The target was TNF receptor-associated factor 3-like isoform X1 from Malacalcyonacea.

Target sequence: MPGTKITPEDRKKIDKKFICTSCDMLLCTPMQTQCGHLMCFACLQTLLESSNPRCPTDGTVLEKEKVYTDAFTKRELNGLCLHCTNQGCPWHDTYEALKVSYGGKKEM

Starting minibinder: GSFNFNLSEEEYEYLRRRVEERFGDRSDRFMYMVMTVMEDFYLDLSEDDVVQIFVNYARRNGEGLSRSQAREAYRIAYDIIRRRR

This is the structural model for those sequences.
Amino acid sequence: MPGTKITPEDRKKIDKKFICTSCDMLLCTPMQTQCGHLMCFACLQTLLESSNPRCPTDGTVLEKEKVYTDAFTKRELNGLCLHCTNQGCPWHDTYEALKVSYGGKKEM
Amino acid sequence: GSFNFNLSEEEYEYLRRRVEERFGDRSDRFMYMVMTVMEDFYLDLSEDDVVQIFVNYARRNGEGLSRSQAREAYRIAYDIIRRRR
Repeated sequence: MPGTKITPEDRKKIDKKFICTSCDMLLCTPMQTQCGHLMCFACLQTLLESSNPRCPTDGTVLEKEKVYTDAFTKRELNGLCLHCTNQGCPWHDTYEALKVSYGGKKEM
Repeated sequence: GSFNFNLSEEEYEYLRRRVEERFGDRSDRFMYMVMTVMEDFYLDLSEDDVVQIFVNYARRNGEGLSRSQAREAYRIAYDIIRRRR
């Protein structure tokens, strides 16, 4: 799946590196290209299925064997405190807790 | 966060000593790098791949890390994993 929607307030607070350049949402299952740029797993897989896969950031030719799960970003993402996206919902928790419950889907 | 693997106290002290010996003031950062590699993806990647991952991580955080330093960090992680076998 692509990334996770977050509140506009959370988006202002978090580091922009955590936003996927392809789907423009919070990274879900972050991948790095061999040149070190970050994308969601689903976005990268779609790109790799194309006839001429290149990193959207710098044009580096992508090889399937040279893209990696970004364990550092995954750990950092899992610790972000995010708010429920439903109107009027005051709930917040870590991204890790939200993902375990609903696979990147927010709840109240 | 926390890491999902158990090092014995002896293994942890060995790892910490090796990292401090090589990386000094930056040892907390390098401990994080080494332990992250040990936890998540070590067995599927070549040394050169892990070195590139370390260099990329350091660059994203505004830190200089040579490929030689990254290779040393990888080899510390690999030494611990190899000893368990």

All structures and binding effects described here were computed, not measured.

The first mutant carried M33F in binder helix 2, where methionine lay against the target's F72. Predicted affinity increased, making this the incumbent, the best design so far. The new ring also met F72, while binder Y32 gained a hydrogen bond to that residue's backbone and binder D40 a salt bridge to target R75. The benefit may have come partly from better seating of these neighbors.

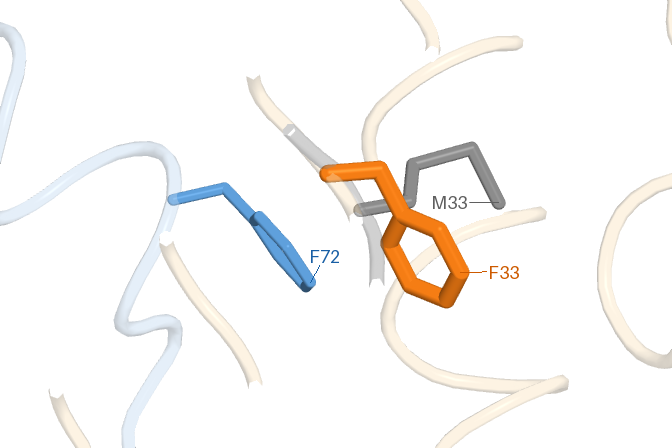
M33F beside target F72, with the old side chain gray, the new one orange and the target blue. Each close-up shows one of several predicted models, with close polar atoms joined by dashes; only those that persist from model to model count as bonds in the text.

F41Y changed a helix 2 residue that had no stable contact in the incumbent. The modelled interaction got stronger, and the change was kept. Tyrosine rested against target A71 and F72 and hydrogen-bonded to the backbone of T69 and A71, suggesting that its hydroxyl anchored the ring.

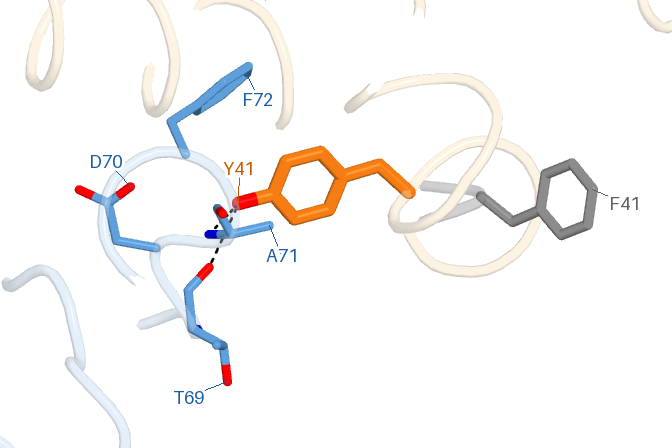
F41Y with target T69, D70, A71 and F72.

In the binder's N-terminal loop, F3E replaced a ring that leaned on target R75. Computed binding went down, so F3 stayed. Glutamate found no lasting partner, and binder S2 lost its backbone hydrogen bond to R75. Covering this arginine apparently held the loop better than offering it an opposite charge.

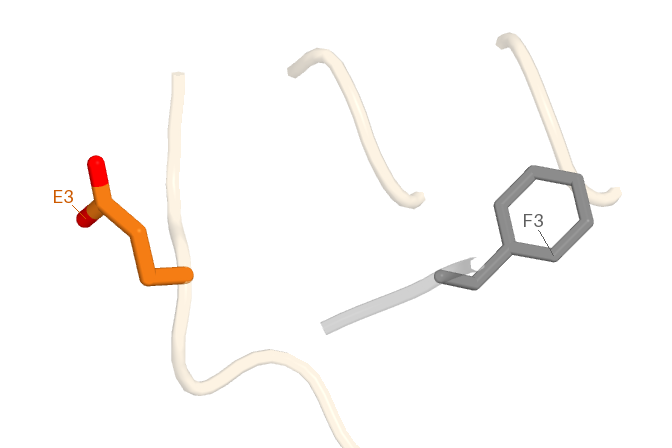
F3E, with the old binder laid onto the new pose and no target residue close enough to draw.

Y32H altered a helix 2 tyrosine that touched target F72 and R75 and hydrogen-bonded to the F72 backbone. Predicted affinity decreased sharply, and the mutant was dropped. Histidine only grazed R75, and binder S2 and F3 lost their hold on that arginine. The smaller, more polar ring probably supplied too little packing surface.

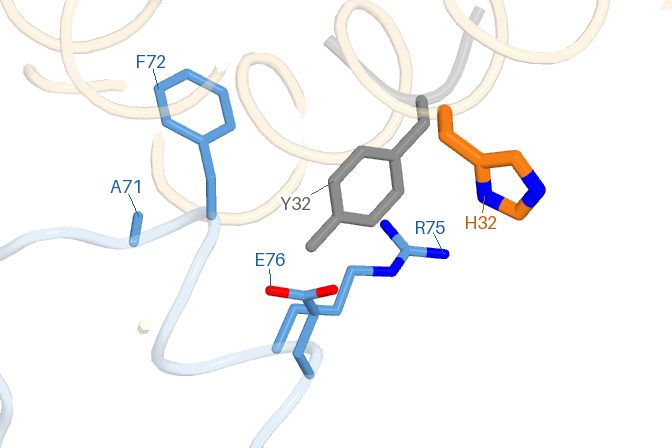
Y32H near target A71, F72, R75 and E76.

E10A/F54Y/Y57W combined a noncontacting position in helix 1 with two in helix 3. Both old rings touched target F72, and Y57 also met E76 and hydrogen-bonded to it. Computed binding was essentially unchanged, and the incumbent stood. The new rings preserved those contacts, with tryptophan also reaching target T73, so similar aromatics seemed to do similar work.

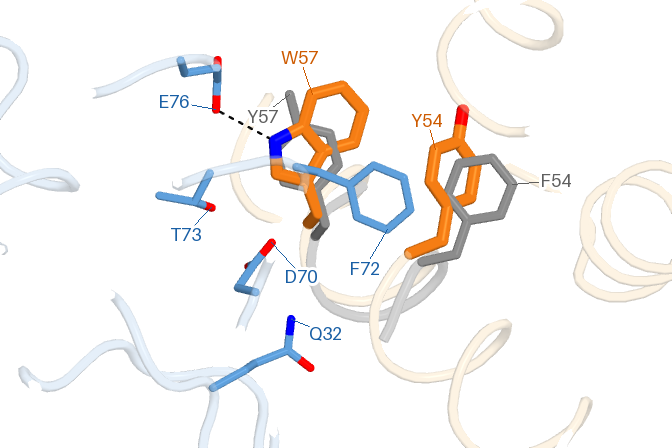
Y57W and F54Y with target F72, T73 and E76.

In F3V/Y41N/N61Q, the replaced residues were the loop ring on target R75, the tyrosine bonded to target T69 and A71, and a helix 3 asparagine bonded to target K17. The modelled interaction got weaker, and none was retained. Q61 kept its hydrogen bond, but V3 and N41 made no persistent contact. Either loss could have been responsible, even though binder Y42 took over the backbone bonds of Y41.

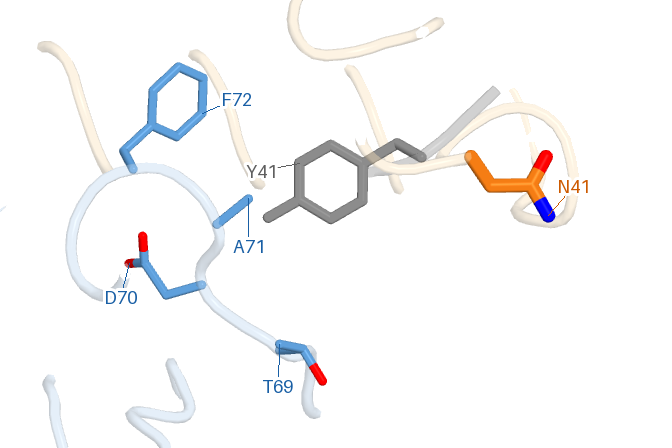
Y41N beside target T69, D70, A71 and F72.

F33T/D49M/F54Y changed two rings contacting target F72 and a helix 3 aspartate that touched and hydrogen-bonded to target Y68. Predicted affinity held about level, leaving the incumbent in place. T33 and Y54 still met F72, while M49 lay against target K66 and V67 instead. Neither the ring at 33 nor the bond from 49 appeared indispensable, although the changes may have offset one another.

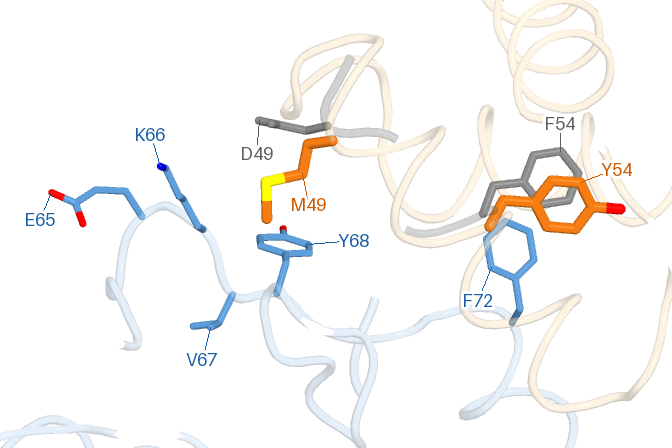
D49M and F54Y with target K66, V67, Y68 and F72.

I53V shortened a helix 3 side chain nestled among target Q32, Y68 and F72. There was little change in computed binding, and isoleucine remained. Valine kept those contacts and the backbone hydrogen bond to Q32, and also touched target D70. Either compact, branched residue seemed to fit.

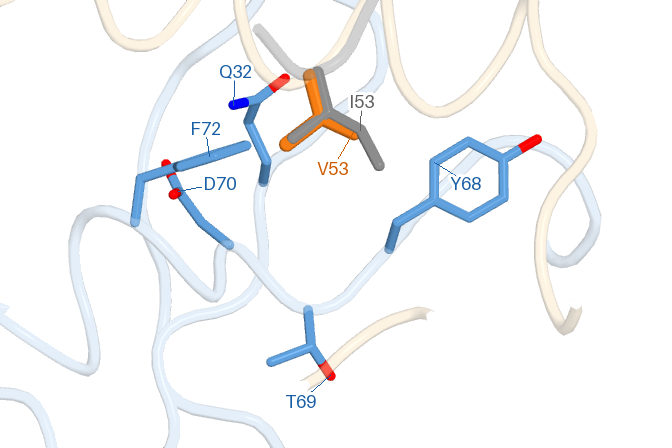
I53V among target Q32, Y68, D70 and F72.

Y32W/D40E/L45Q replaced the tyrosine on target F72 and R75, a helix 2 aspartate that touched target A71 and paired with R75, and a loop leucine on target Y68. Computed binding went up, and all three changes entered the incumbent. E40 formed salt bridges with both K74 and R75 of the target. W32 kept only the packing against F72, and Q45 scarcely reached Y68. Glutamate's longer reach toward the basic pair was a plausible cause, but no mutant isolated it.

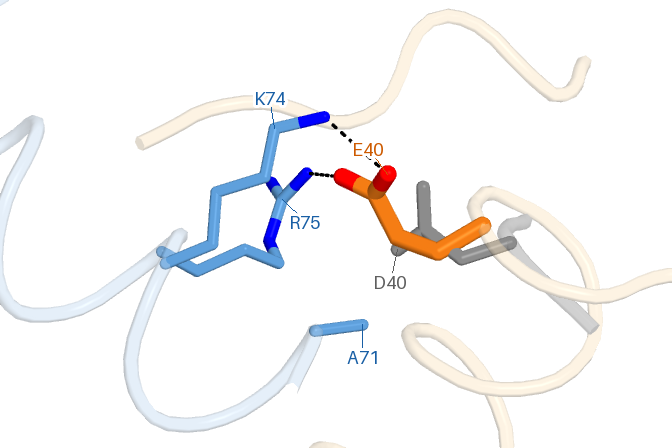
D40E with target A71, K74 and R75.

S2T/F33W/E40S altered the loop serine whose backbone bonded to target R75, a ring on target F72, and the glutamate paired with K74 and R75. The modelled interaction became much weaker, and the set was discarded. W33 still touched F72, but the salt bridges vanished, as did the hydrogen bonds from binder positions 1, 2 and 41. Losing the acid probably hurt, though the other changes could have contributed.

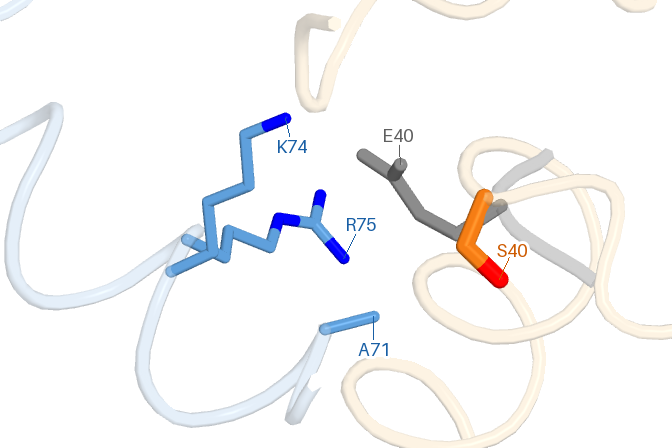
E40S near target A71, K74 and R75.

D49Y exchanged the aspartate that lay against target Y68 and hydrogen-bonded to it. Predicted affinity decreased, so D49 was retained. Tyrosine touched Y68 without the bond. Since methionine had also lacked that bond in a tolerated combination, the rigid ring may have been less able to find compensating contacts.

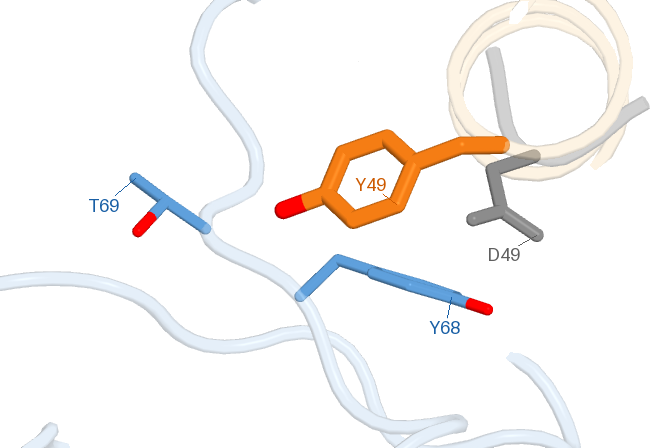
D49Y beside target Y68 and T69.

With Y57T, threonine replaced a ring that spanned target F72, T73 and E76 and hydrogen-bonded to E76. Computed binding went down steeply, and the incumbent held. Threonine still met F72 and bonded to target Q32, but no longer reached T73 or E76, and binder E40 lost its bridge to target K74. The site apparently needed a larger side chain.

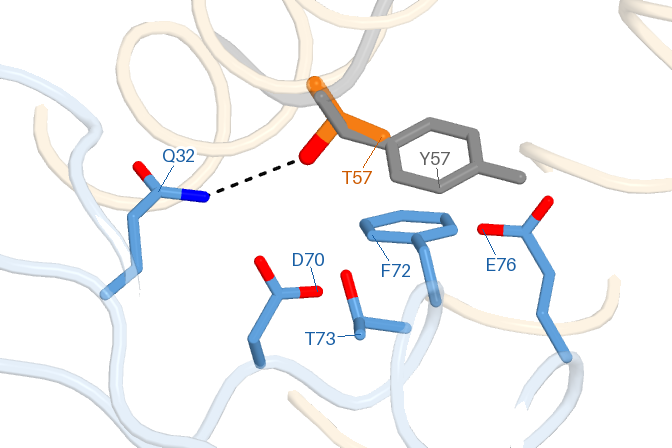
Y57T with target Q32, F72, T73 and E76.

E40R/Y41R/F54S changed the acid paired with target K74 and R75, the tyrosine anchored to target T69 and A71, and a ring on target F72. A large decrease in predicted affinity ruled it out. R40 brought positive charge close to K74, R41 had no settled contact, and S54 still touched F72. Repulsion and lost anchoring were likely causes, but their shares could not be separated.

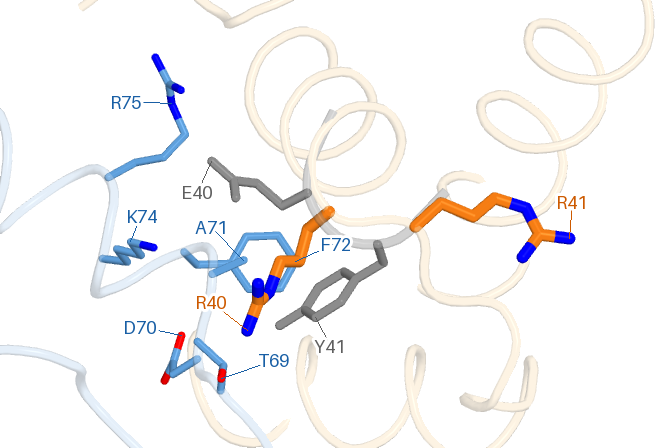
E40R and Y41R with target T69, A71, F72, K74 and R75.

R60Y replaced a helix 3 arginine that formed a salt bridge with target D70, touched L38, and hydrogen-bonded to T73 and the G36 backbone. The modelled interaction weakened, and arginine stayed. Tyrosine rested on target K17 and L38 but made none of the polar links, which packing alone seemingly could not replace.

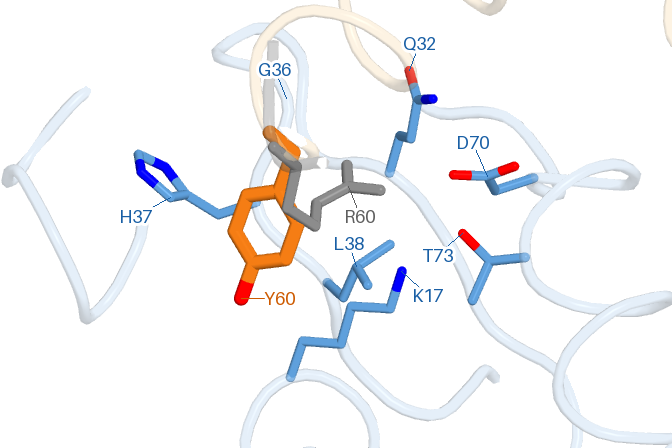
R60Y among target K17, G36, L38, D70 and T73.

I53Y put a ring where isoleucine contacted target Q32, Y68, D70 and F72. Computed binding fell far below that of the incumbent, which was kept. Tyrosine touched only Q32 and Y68, the backbone bond to Q32 disappeared, and binder D49 parted from Y68. Given that valine had been tolerated, the ring was probably too bulky for this space.

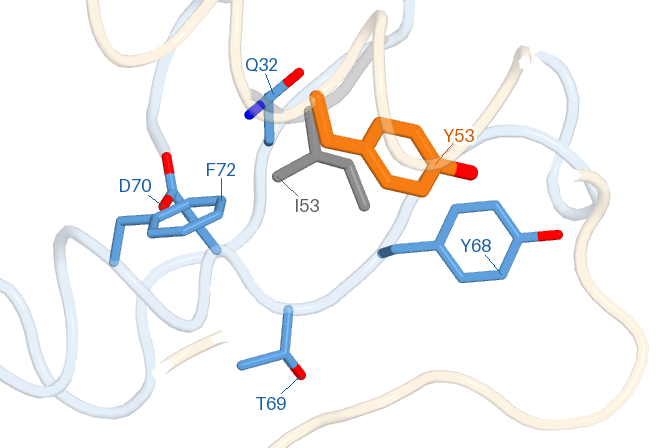
I53Y with target Q32, Y68, D70 and F72.

Y57P substituted proline for the helix 3 tyrosine lying across target F72, T73 and E76. Predicted affinity decreased greatly, and the change was rejected. The mutant could not be placed reliably on the target, so contacts offered no explanation. Proline lacks both the aromatic ring and a backbone NH, and may have disrupted the helix.

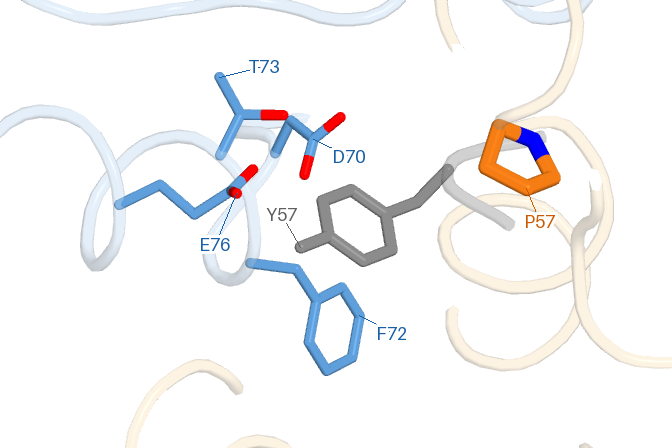
Y57P laid onto the earlier design's pose, with target D70, F72, T73 and E76.

Y57W, now on its own, replaced the same tyrosine on target F72, T73 and E76. The modelled interaction was about as strong as before, and Y57 remained. Tryptophan missed T73 but touched F72 and E76 and kept the hydrogen bond to E76. A large aromatic able to donate that bond seemed sufficient.

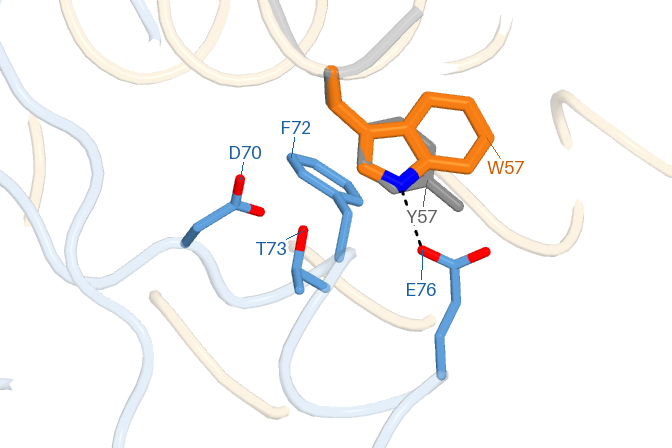
Y57W beside target D70, F72, T73 and E76.

The best design overall carried Y32W/M33F/D40E/F41Y/L45Q. Its predicted affinity was far higher than that of the starting design, and its interface was modelled with confidence.

Final sequence: GSFNFNLSEEEYEYLRRRVEERFGDRSDRFMWFVMTVMEEYYLDQSEDDVVQIFVNYARRNGEGLSRSQAREAYRIAYDIIRRRR

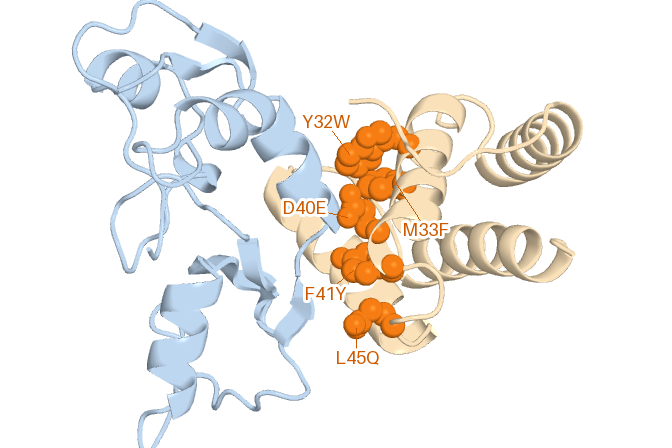
The final complex, with the target pale blue, the binder pale orange and side chains that differ from the start as orange spheres.

Against this target, the predictions favored surrounding F72 with largely hydrophobic side chains from binder helices 2 and 3. That meant a large aromatic at binder position 32, phenylalanine over methionine at 33, compact isoleucine or valine at 53, and tyrosine or tryptophan at 57 to reach target E76. Around that core, they favored binder Y41 bonding to the target backbone, R60 pairing with target D70, and F3 covering target R75. An acid at 40 facing target K74 and R75 also looked preferable, although that evidence came only from combined changes. They argued against glutamate at 3, histidine at 32, tyrosine at 49, 53 or 60, threonine or proline at 57, and probably any positive charge close to the target's K74.